Biochemist: The target is a DUF1320 domain-containing protein from Alistipes: MTDLLITAAEVLETAFPSNEYVPEGMIVPARIETAQLGFLRPVFGKLYDKLGEEPYAAFCRTYIKPALAYYVRYLMVDEQCAAIGAAGVRQNKSAYTEAVPDSRLHRLRRQARNDADTLLDKAIDYVENNPAMFPEYDPKENIRRRVLIKGGFIL

The starting minibinder is: DDDDEEILYEIFKMFYLLFYLHDKVEDYYYDNIGDFDEETEEMFNELLLLINQMIEEVYEASQ

Backbone model:
């Protein structure tokens, strides 16, 4: 089991405005783990395995938790319309047969992803500007440096 | 080669790429919304469902 780097309460406080009514119980450990394994592990490599340890507590609080909270929000947008992923098979042409979210959900998901990516890039920049503090980090193993070329749109 | 650590690393990279693909498909659909007939919209729905299933399968393989 992966050590979680953020609590459900911290996700809510960080990435969910107070005018959104998301119960803490909707933020399950597997969602947080998915966000960590999908977005942090492929970027930080061996450093990821150390992020829960004492030397990195301040880095984690300042740079990792904000990004991670928004990745959890990104994953949850479809779950706020709870039937989409689970109902994947045609039942009725109403809400339960649609994997394509409506326009409002699409914008919310894109916004959460853009915020998460921006915060992650700030964390990466900090690590790369302080290499002596992060000896386990290797930019050649960072998927955001190898695959996602900012000037190379996939069209 | 019998060491599964390399396979596990590739699984995590596949995770990242599947989320990226999902977003690109969704963005393409909404960039062209209104241009598709009902049959084409259903194909996008089925494609996104497949990508979500692949994400779940990769998550389970990583456990």
């Amino acid at each position: 089991m992966t050590d979680l780097l953020i609590t459900a309460a911290e996700v809510l406080e960080t990435a969910f405005p107070s005018n959104e009514y998301v119960p803490e119980g909707m933020i399950v450990p597997a969602r947080i783990e998915t966000a960590q394994l999908g977005f942090l592990r492929p970027v930080f490599g061996k450093l990821y395995d150390k992020l829960g340890e004492e030397p990195y507590a301040a880095f984690c609080r300042t740079y990792i938790k904000p990004a991670l909270a928004y990745y959890v929000r990104y994953l949850m947008v479809d779950e706020q319309c709870a039937a989409i992923g689970a109902a994947g098979v045609r039942q009725n042409k109403s809400a339960y047969t649609e994997a394509v979210p409506d326009s409002r959900l699409h914008r919310l998901r894109r916004q959460a992803r853009n915020d998460a990516d921006t915060l992650l890039d700030k964390a990466i920049d900090y690590v790369e500007n302080n290499p002596a503090m992060f000896p386990e980090y290797d930019p050649k193993e960072n998927i955001r440096r190898r695959v996602l070329i900012k000037g190379g749109f996939i069209l | 080669d019998d060491d599964d650590e390399e396979i596990l690393y590739e699984i995590f990279k596949m995770f990242y790429l599947l989320f990226y693909l999902h977003d690109k498909v969704e963005d393409y659909y909404y960039d062209n919304i209104g241009d598709f007939d009902e049959e084409t919209e259903e194909m996008f729905n089925e494609l996104l469902l497949l990508i979500n299933q692949m994400i779940e399968e990769v998550y389970e393989a990583s456990q």

Structural biologist: All structures and binding effects here are computed rather than measured, and may be mistaken.

Biochemist: What does K13M/F15W/L48M do to the binder? K13 touches target I143 near R146, F15 lies against T34, L37 and G38, and L48 meets V100.

Structural biologist: It is predicted to impair binding, and no reliable pose emerges. Tryptophan may be too bulky against the target helix at G38, though any of the three substitutions could be responsible.

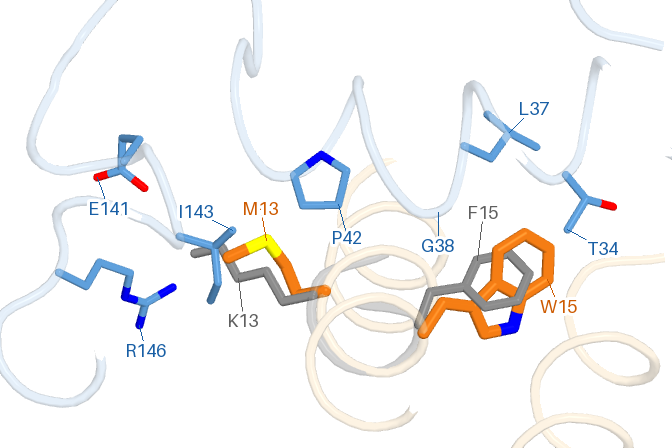
K13M and F15W near target L37, G38 and I143, with old side chains gray, new ones orange and target residues blue. Here and below, any dashes link polar atoms that lie close in one sampled model; the discussion ignores those that don't recur across predictions.

Biochemist: And Y16L/L17R/L49F? Y16 contacts target F39, P42, I143 and R144, hydrogen-bonding to R144, while L17 touches I143 and L49 touches A99.

Structural biologist: Predicted binding is much weaker, with the binder's placement uncertain. Leucine cannot make tyrosine's hydrogen bond, and arginine brings charge beside the nonpolar I143, so both plausibly hurt.

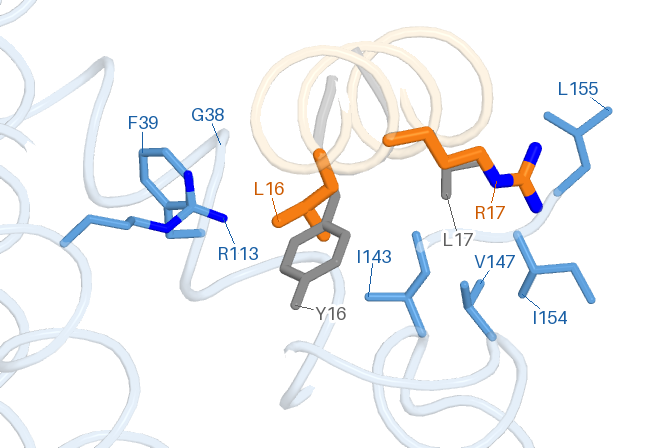
Y16L and L17R with target F39, R113 and I143.

Biochemist: How about F19Y/D27Y/L49Y? F19 sits among target T34, F39, Y74 and L75, D27 forms a salt bridge with R110, and L49 contacts A99.

Structural biologist: The design is less likely to bind, by the model, and has no dependable pose. One possibility is that the largely nonpolar site around binder position 19 accommodates a hydroxyl poorly.

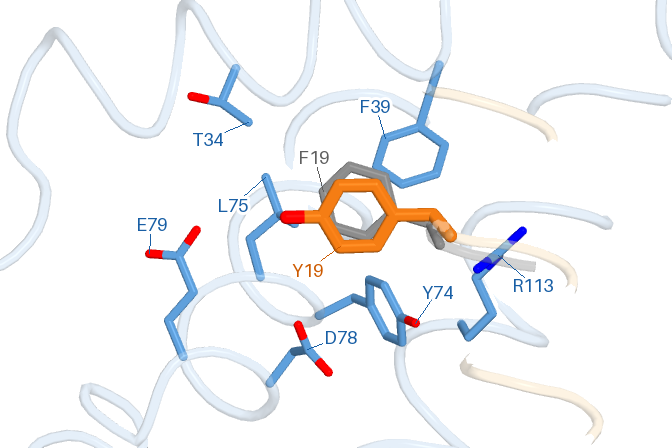
F19Y among target T34, F39, Y74 and L75.

Biochemist: What about D27N/F44Y/Q63D? D27 pairs with target R110, F44 has no steady partner, and Q63 grazes E33 and L37.

Structural biologist: Predicted binding is essentially unchanged, so we keep the starting sequence. N27 still touches target R110 without the salt bridge, which binder D31 takes over, perhaps compensating. The binder also loses hydrogen bonds to target Y74 and R109.

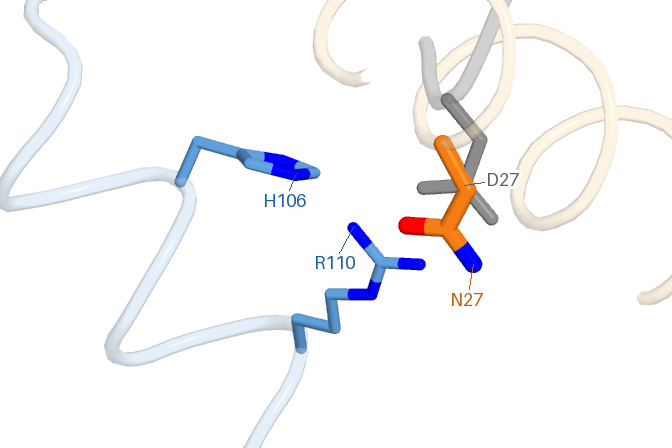
D27N beside target H106 and R110.

Biochemist: Take Y16H/E38D/E42D. Y16 lies by target F39, P42, I143 and R144, while neither glutamate makes lasting contact.

Structural biologist: The modelled interaction gets far weaker, and the pose is unresolved. The smaller, more polar histidine may fill tyrosine's site badly, although two aspartates could also destabilize the binder's second helix.

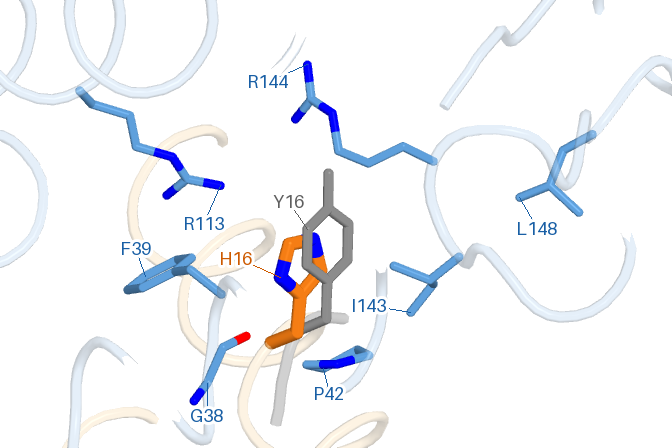
Y16H with target F39, P42, I143 and R144.

Biochemist: What happens with D23M/Y30G/Q63N? D23 hydrogen-bonds to target Y74 and pairs with R109 and R113. Y30 covers V100, D102, S103 and H106 and bonds to the P101 backbone, while Q63 skims E33 and L37.

Structural biologist: That is predicted to impair binding severely, leaving no credible pose. Methionine cannot balance the arginines' charge, and glycine both removes a ring and tends to loosen helices. Either could explain it.

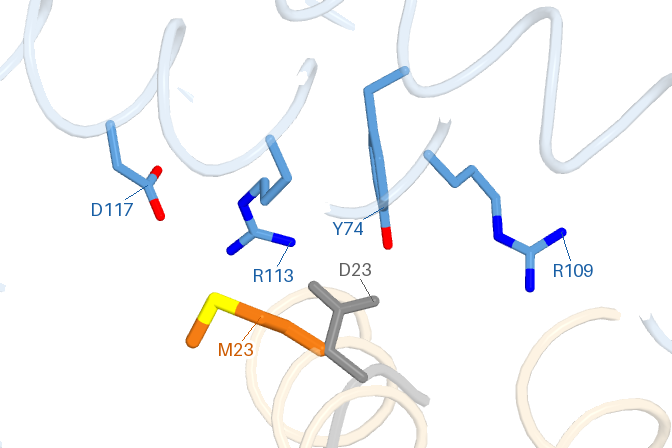
D23M near target Y74, R109 and R113.

Biochemist: And D23N/E26N/Y59I? D23 and E26 both pair with target R109, and also hydrogen-bond to Y74 and H106, respectively. Y59 bonds to E33 and rests on T34.

Structural biologist: Predicted binding is weaker, with no clear placement. Neutralizing two acids that face arginines probably costs attraction, and isoleucine gives up the hydrogen bond to target E33.

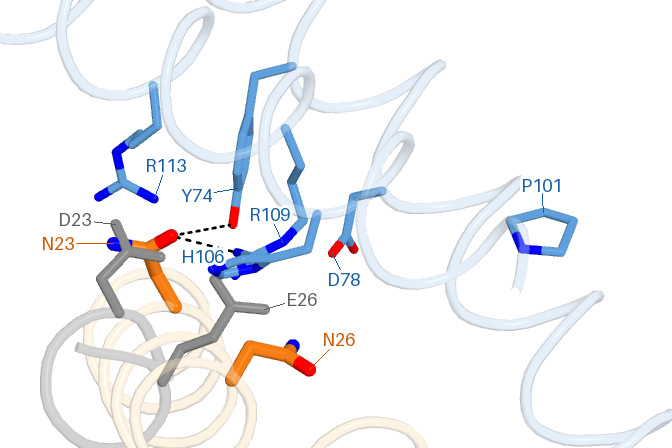
D23N and E26N with target Y74, H106, R109 and R113.

Biochemist: How does Y16E/D27N/E38S fare? Y16 occupies the site by target F39 and P42, D27 pairs with R110, and E38 has no regular partner.

Structural biologist: The modelled interaction gets weaker and the pose is uncertain. Since D27N was tolerated in another combination, I suspect Y16E, which puts a charge against nonpolar target side chains.

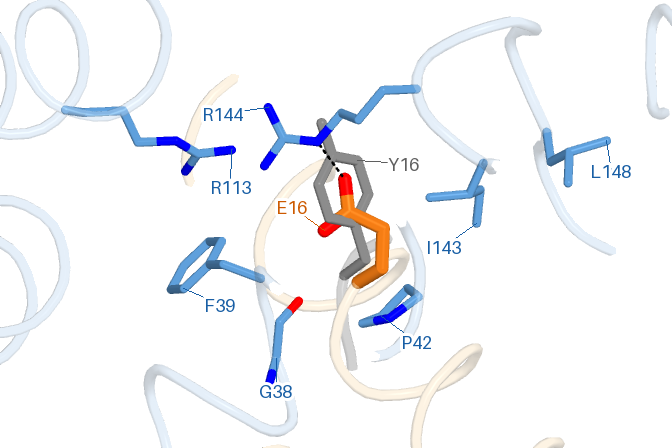
Y16E with target F39, P42, I143 and R144.

Biochemist: What of D2E/F12Y/F15M? D2 makes no stable contact, F12 touches target L37, R41 and P42, and F15 touches T34, L37 and G38.

Structural biologist: This is predicted to improve binding and becomes the working design. Y12 keeps the same partners, M15 lies on target L37 and G38, and binder Y16 now reaches G38 too. Flexible methionine may let the helices settle together, though its contribution isn't isolated.

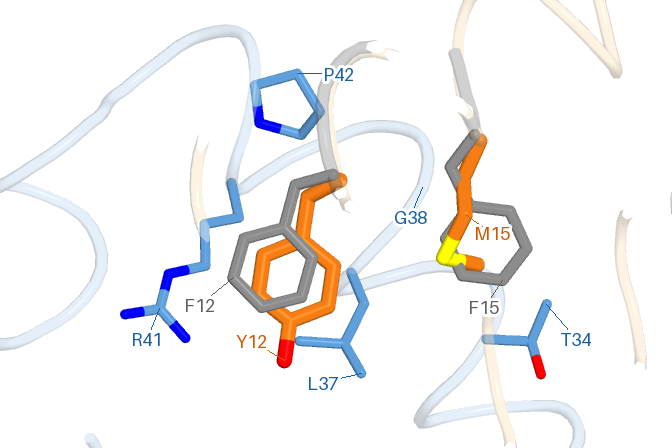
F12Y and F15M against target L37, G38, R41 and P42.

Biochemist: From there, what does F19M/D27E do? F19 contacts target T34, F39 and L75, and D27 pairs with R110.

Structural biologist: The design is much less likely to bind, by the model. M19 retains only target F39, E27 merely brushes H106 and R110, and binder D23 loses its hydrogen bond to Y74. The site probably needs the ring's breadth, and the longer acid seems poorly placed.

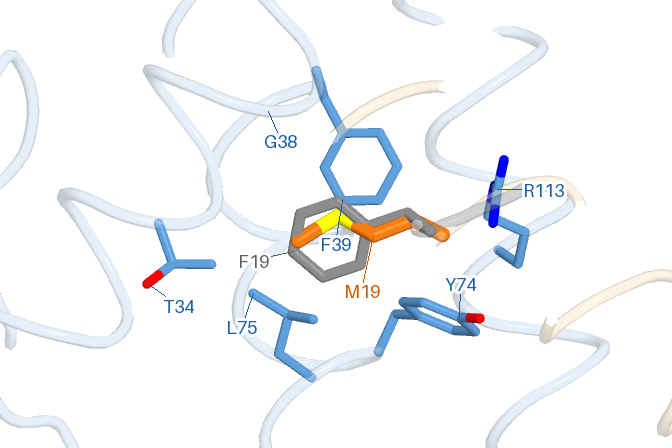
F19M among target T34, F39, Y74 and L75.

Biochemist: And Y12W/Y59K? Y12 rests on target L37, R41 and P42, while Y59 contacts T34 and hydrogen-bonds to E33.

Structural biologist: Predicted binding is weaker. W12 loses target P42, and K59 only grazes T34, forming no salt bridge with E33. Both new side chains apparently fit these surfaces less closely than tyrosine.

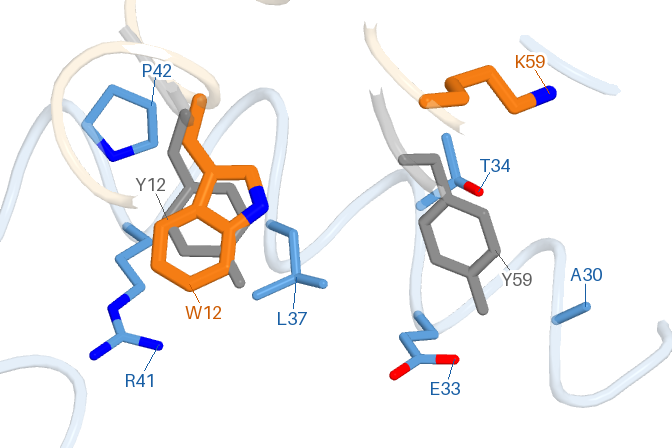
Y12W and Y59K with target E33, T34, L37, R41 and P42.

Biochemist: What about Y20H/E26D/Y59E? Y20 skims target I149, E26 touches H106 and pairs with R109 and R110, and Y59 engages E33 and T34.

Structural biologist: The modelled interaction gets weaker, and the binder shifts. H20 contacts target I149, and E59 hydrogen-bonds to T34 instead of E33. D26 keeps its bridge to R109, but both it and binder D23 lose R110, which D31 picks up. Aspartate may be too short to span both arginines.

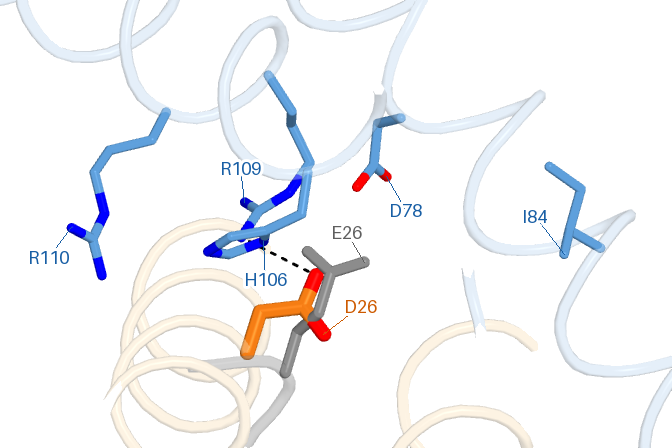
E26D near target H106, R109 and R110.

Biochemist: Consider M15N/Y16H. M15 lies on target L37 and G38, and Y16 contacts G38, F39, P42, I143, R144 and I149.

Structural biologist: Together they are predicted to impair binding greatly, and no convincing pose appears. Both add polarity to a mostly nonpolar patch, where shedding water is probably poorly repaid.

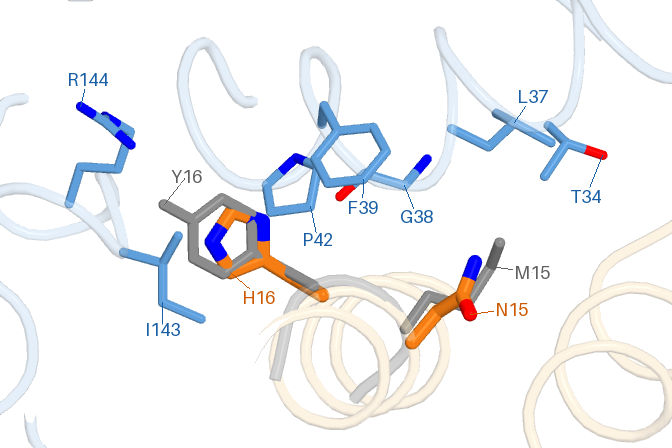
M15N and Y16H with target L37, G38, F39 and P42.

Biochemist: And Y16L/D23Q/L49V? Y16 has that same broad site, D23 bonds to target Y74 and pairs with R110 and R113, and L49 now lacks a steady partner.

Structural biologist: Predicted binding is far weaker. L16 keeps target G38, F39, P42 and I143 but loses R144 and I149. Q23 only rests against R113, and V49 grazes T97 and A99. Hydrophobic contact alone seems unable to replace the lost hydrogen bonds and salt bridges.

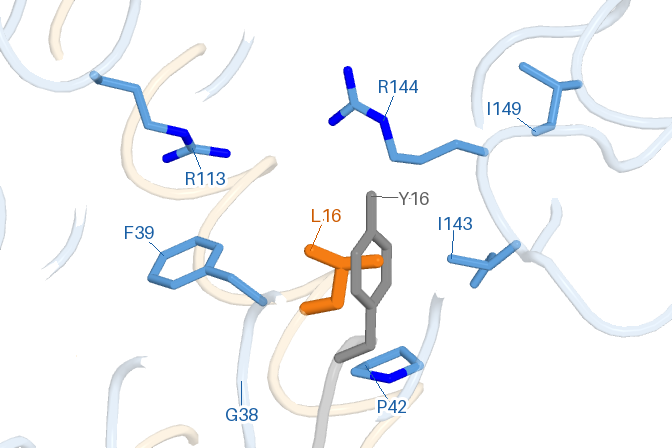
Y16L with target F39, P42, I143, R144 and I149.

Biochemist: How about Y12F/M15N/F19W? Y12 touches target L37, R41 and P42, M15 touches L37 and G38, and F19 touches T34, F39 and L75.

Structural biologist: By the model, this design is far less likely to bind, and its placement is unreliable. F12 was present at the start, so the likelier causes are the polar N15 or an oversized W19.

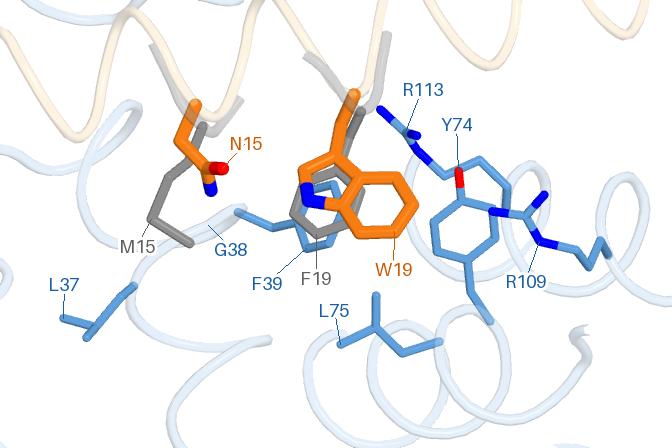
M15N and F19W with target L37, G38, F39, Y74 and L75.

Biochemist: What does Y20Q/L49K do? Y20 only brushes target I149, and L49 makes no consistent contact.

Structural biologist: The modelled interaction gets stronger, making this the working design. Q20 lightly touches target R113, and K49 has no steady partner. These contacts don't explain the gain, though polar residues may suit such exposed positions better.

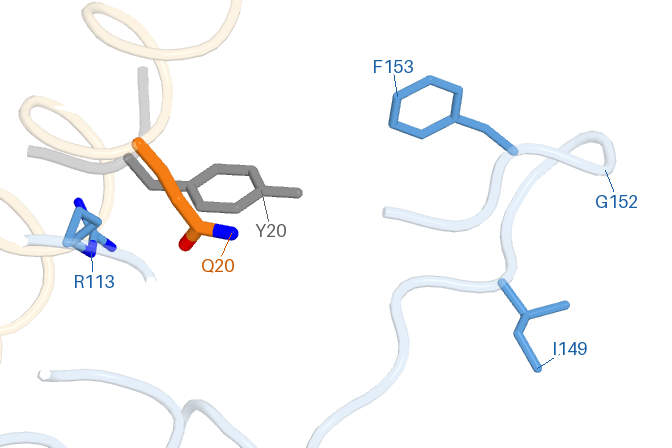
Y20Q near target R113 and I149.

Biochemist: And Y9F/Y12V/N45K? Y9 hydrogen-bonds to the backbone of target E141, Y12 covers L37, R41 and P42, and N45 currently has no stable partner.

Structural biologist: Predicted binding is stronger, and the working design takes all three. F9 nestles against target P42, G45 and E141, V12 keeps tyrosine's partners, and K45 stays free. Binder Q20 gains a hydrogen bond to target R113, and D23 a backbone hydrogen bond with R110. The smaller valine may allow closer seating, but the substitutions can't be credited separately.

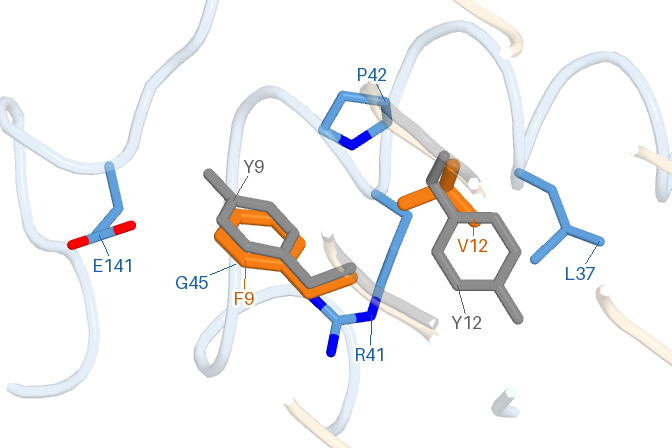
Y9F and Y12V with target L37, R41, P42, G45 and E141.

Biochemist: What about E26L/E38M? E26 touches target H106 and pairs with R109 and R110, but sits near the acidic D78. E38 has no lasting contact.

Structural biologist: It is predicted to impair binding sharply. The binder shifts, L26 meets target C81, A82 and R109, and binder D23 loses contacts with R110, while M38 stays unengaged. The two lost salt bridges probably outweigh any relief from repulsion by D78.

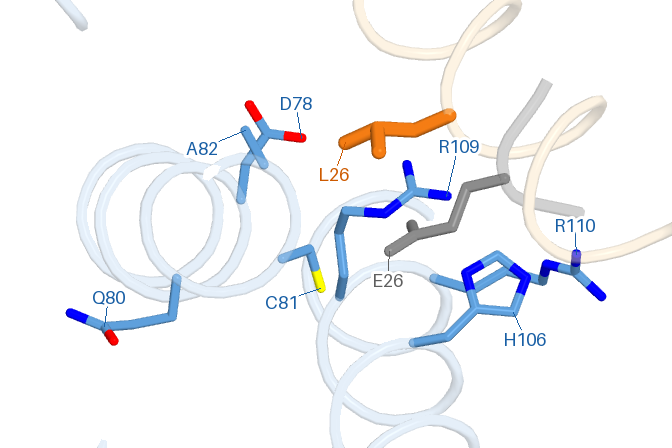
E26L with target D78, C81, A82, R109 and R110.

Biochemist: Which design is best overall?

Structural biologist: The one carrying D2E/Y9F/F12V/F15M/Y20Q/N45K/L49K relative to the start. Its predicted binding is much stronger, with a confidently modelled interface: DEDDEEILFEIVKMMYLLFQLHDKVEDYYYDNIGDFDEETEEMFKELLKLINQMIEEVYEASQ

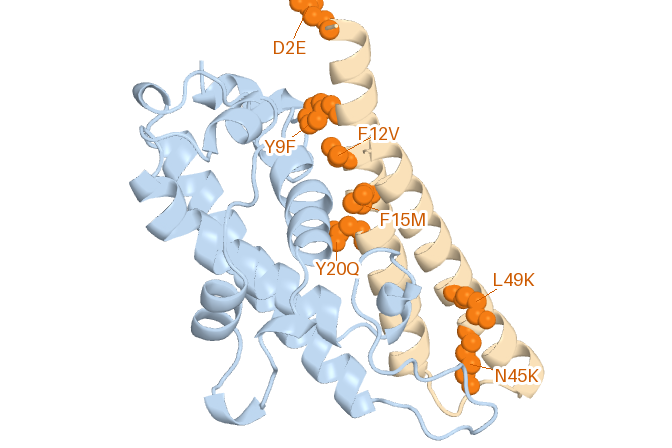
The final complex, with the target pale blue, the binder pale orange and side chains that differ from the start as orange spheres.

Biochemist: So what does this target want from a binder?

Structural biologist: The predictions favor a first helix with a nonpolar stretch followed by an acidic one. Binder F9, V12 and M15 cover the target surface from T34 to G45, and position 12 needs no ring. Y16 contacts target F39, P42 and I143 while hydrogen-bonding to R144, and F19 fits among F39, Y74 and L75. Every design replacing either of those two fares worse in the model, though always alongside other substitutions.

Further along, the predictions favor D23 and E26 against target R109, R110 and R113, supported by a polar Q20 and by D27, whose charge seems less essential. Binder Y30 covers target H106, and Y59 on the second helix hydrogen-bonds to E33. The predictions argue against tryptophan at binder positions 12, 15 or 19, asparagine at 15, losing the tyrosine at 16 or 59, and neutralizing the acids at 23 and 26.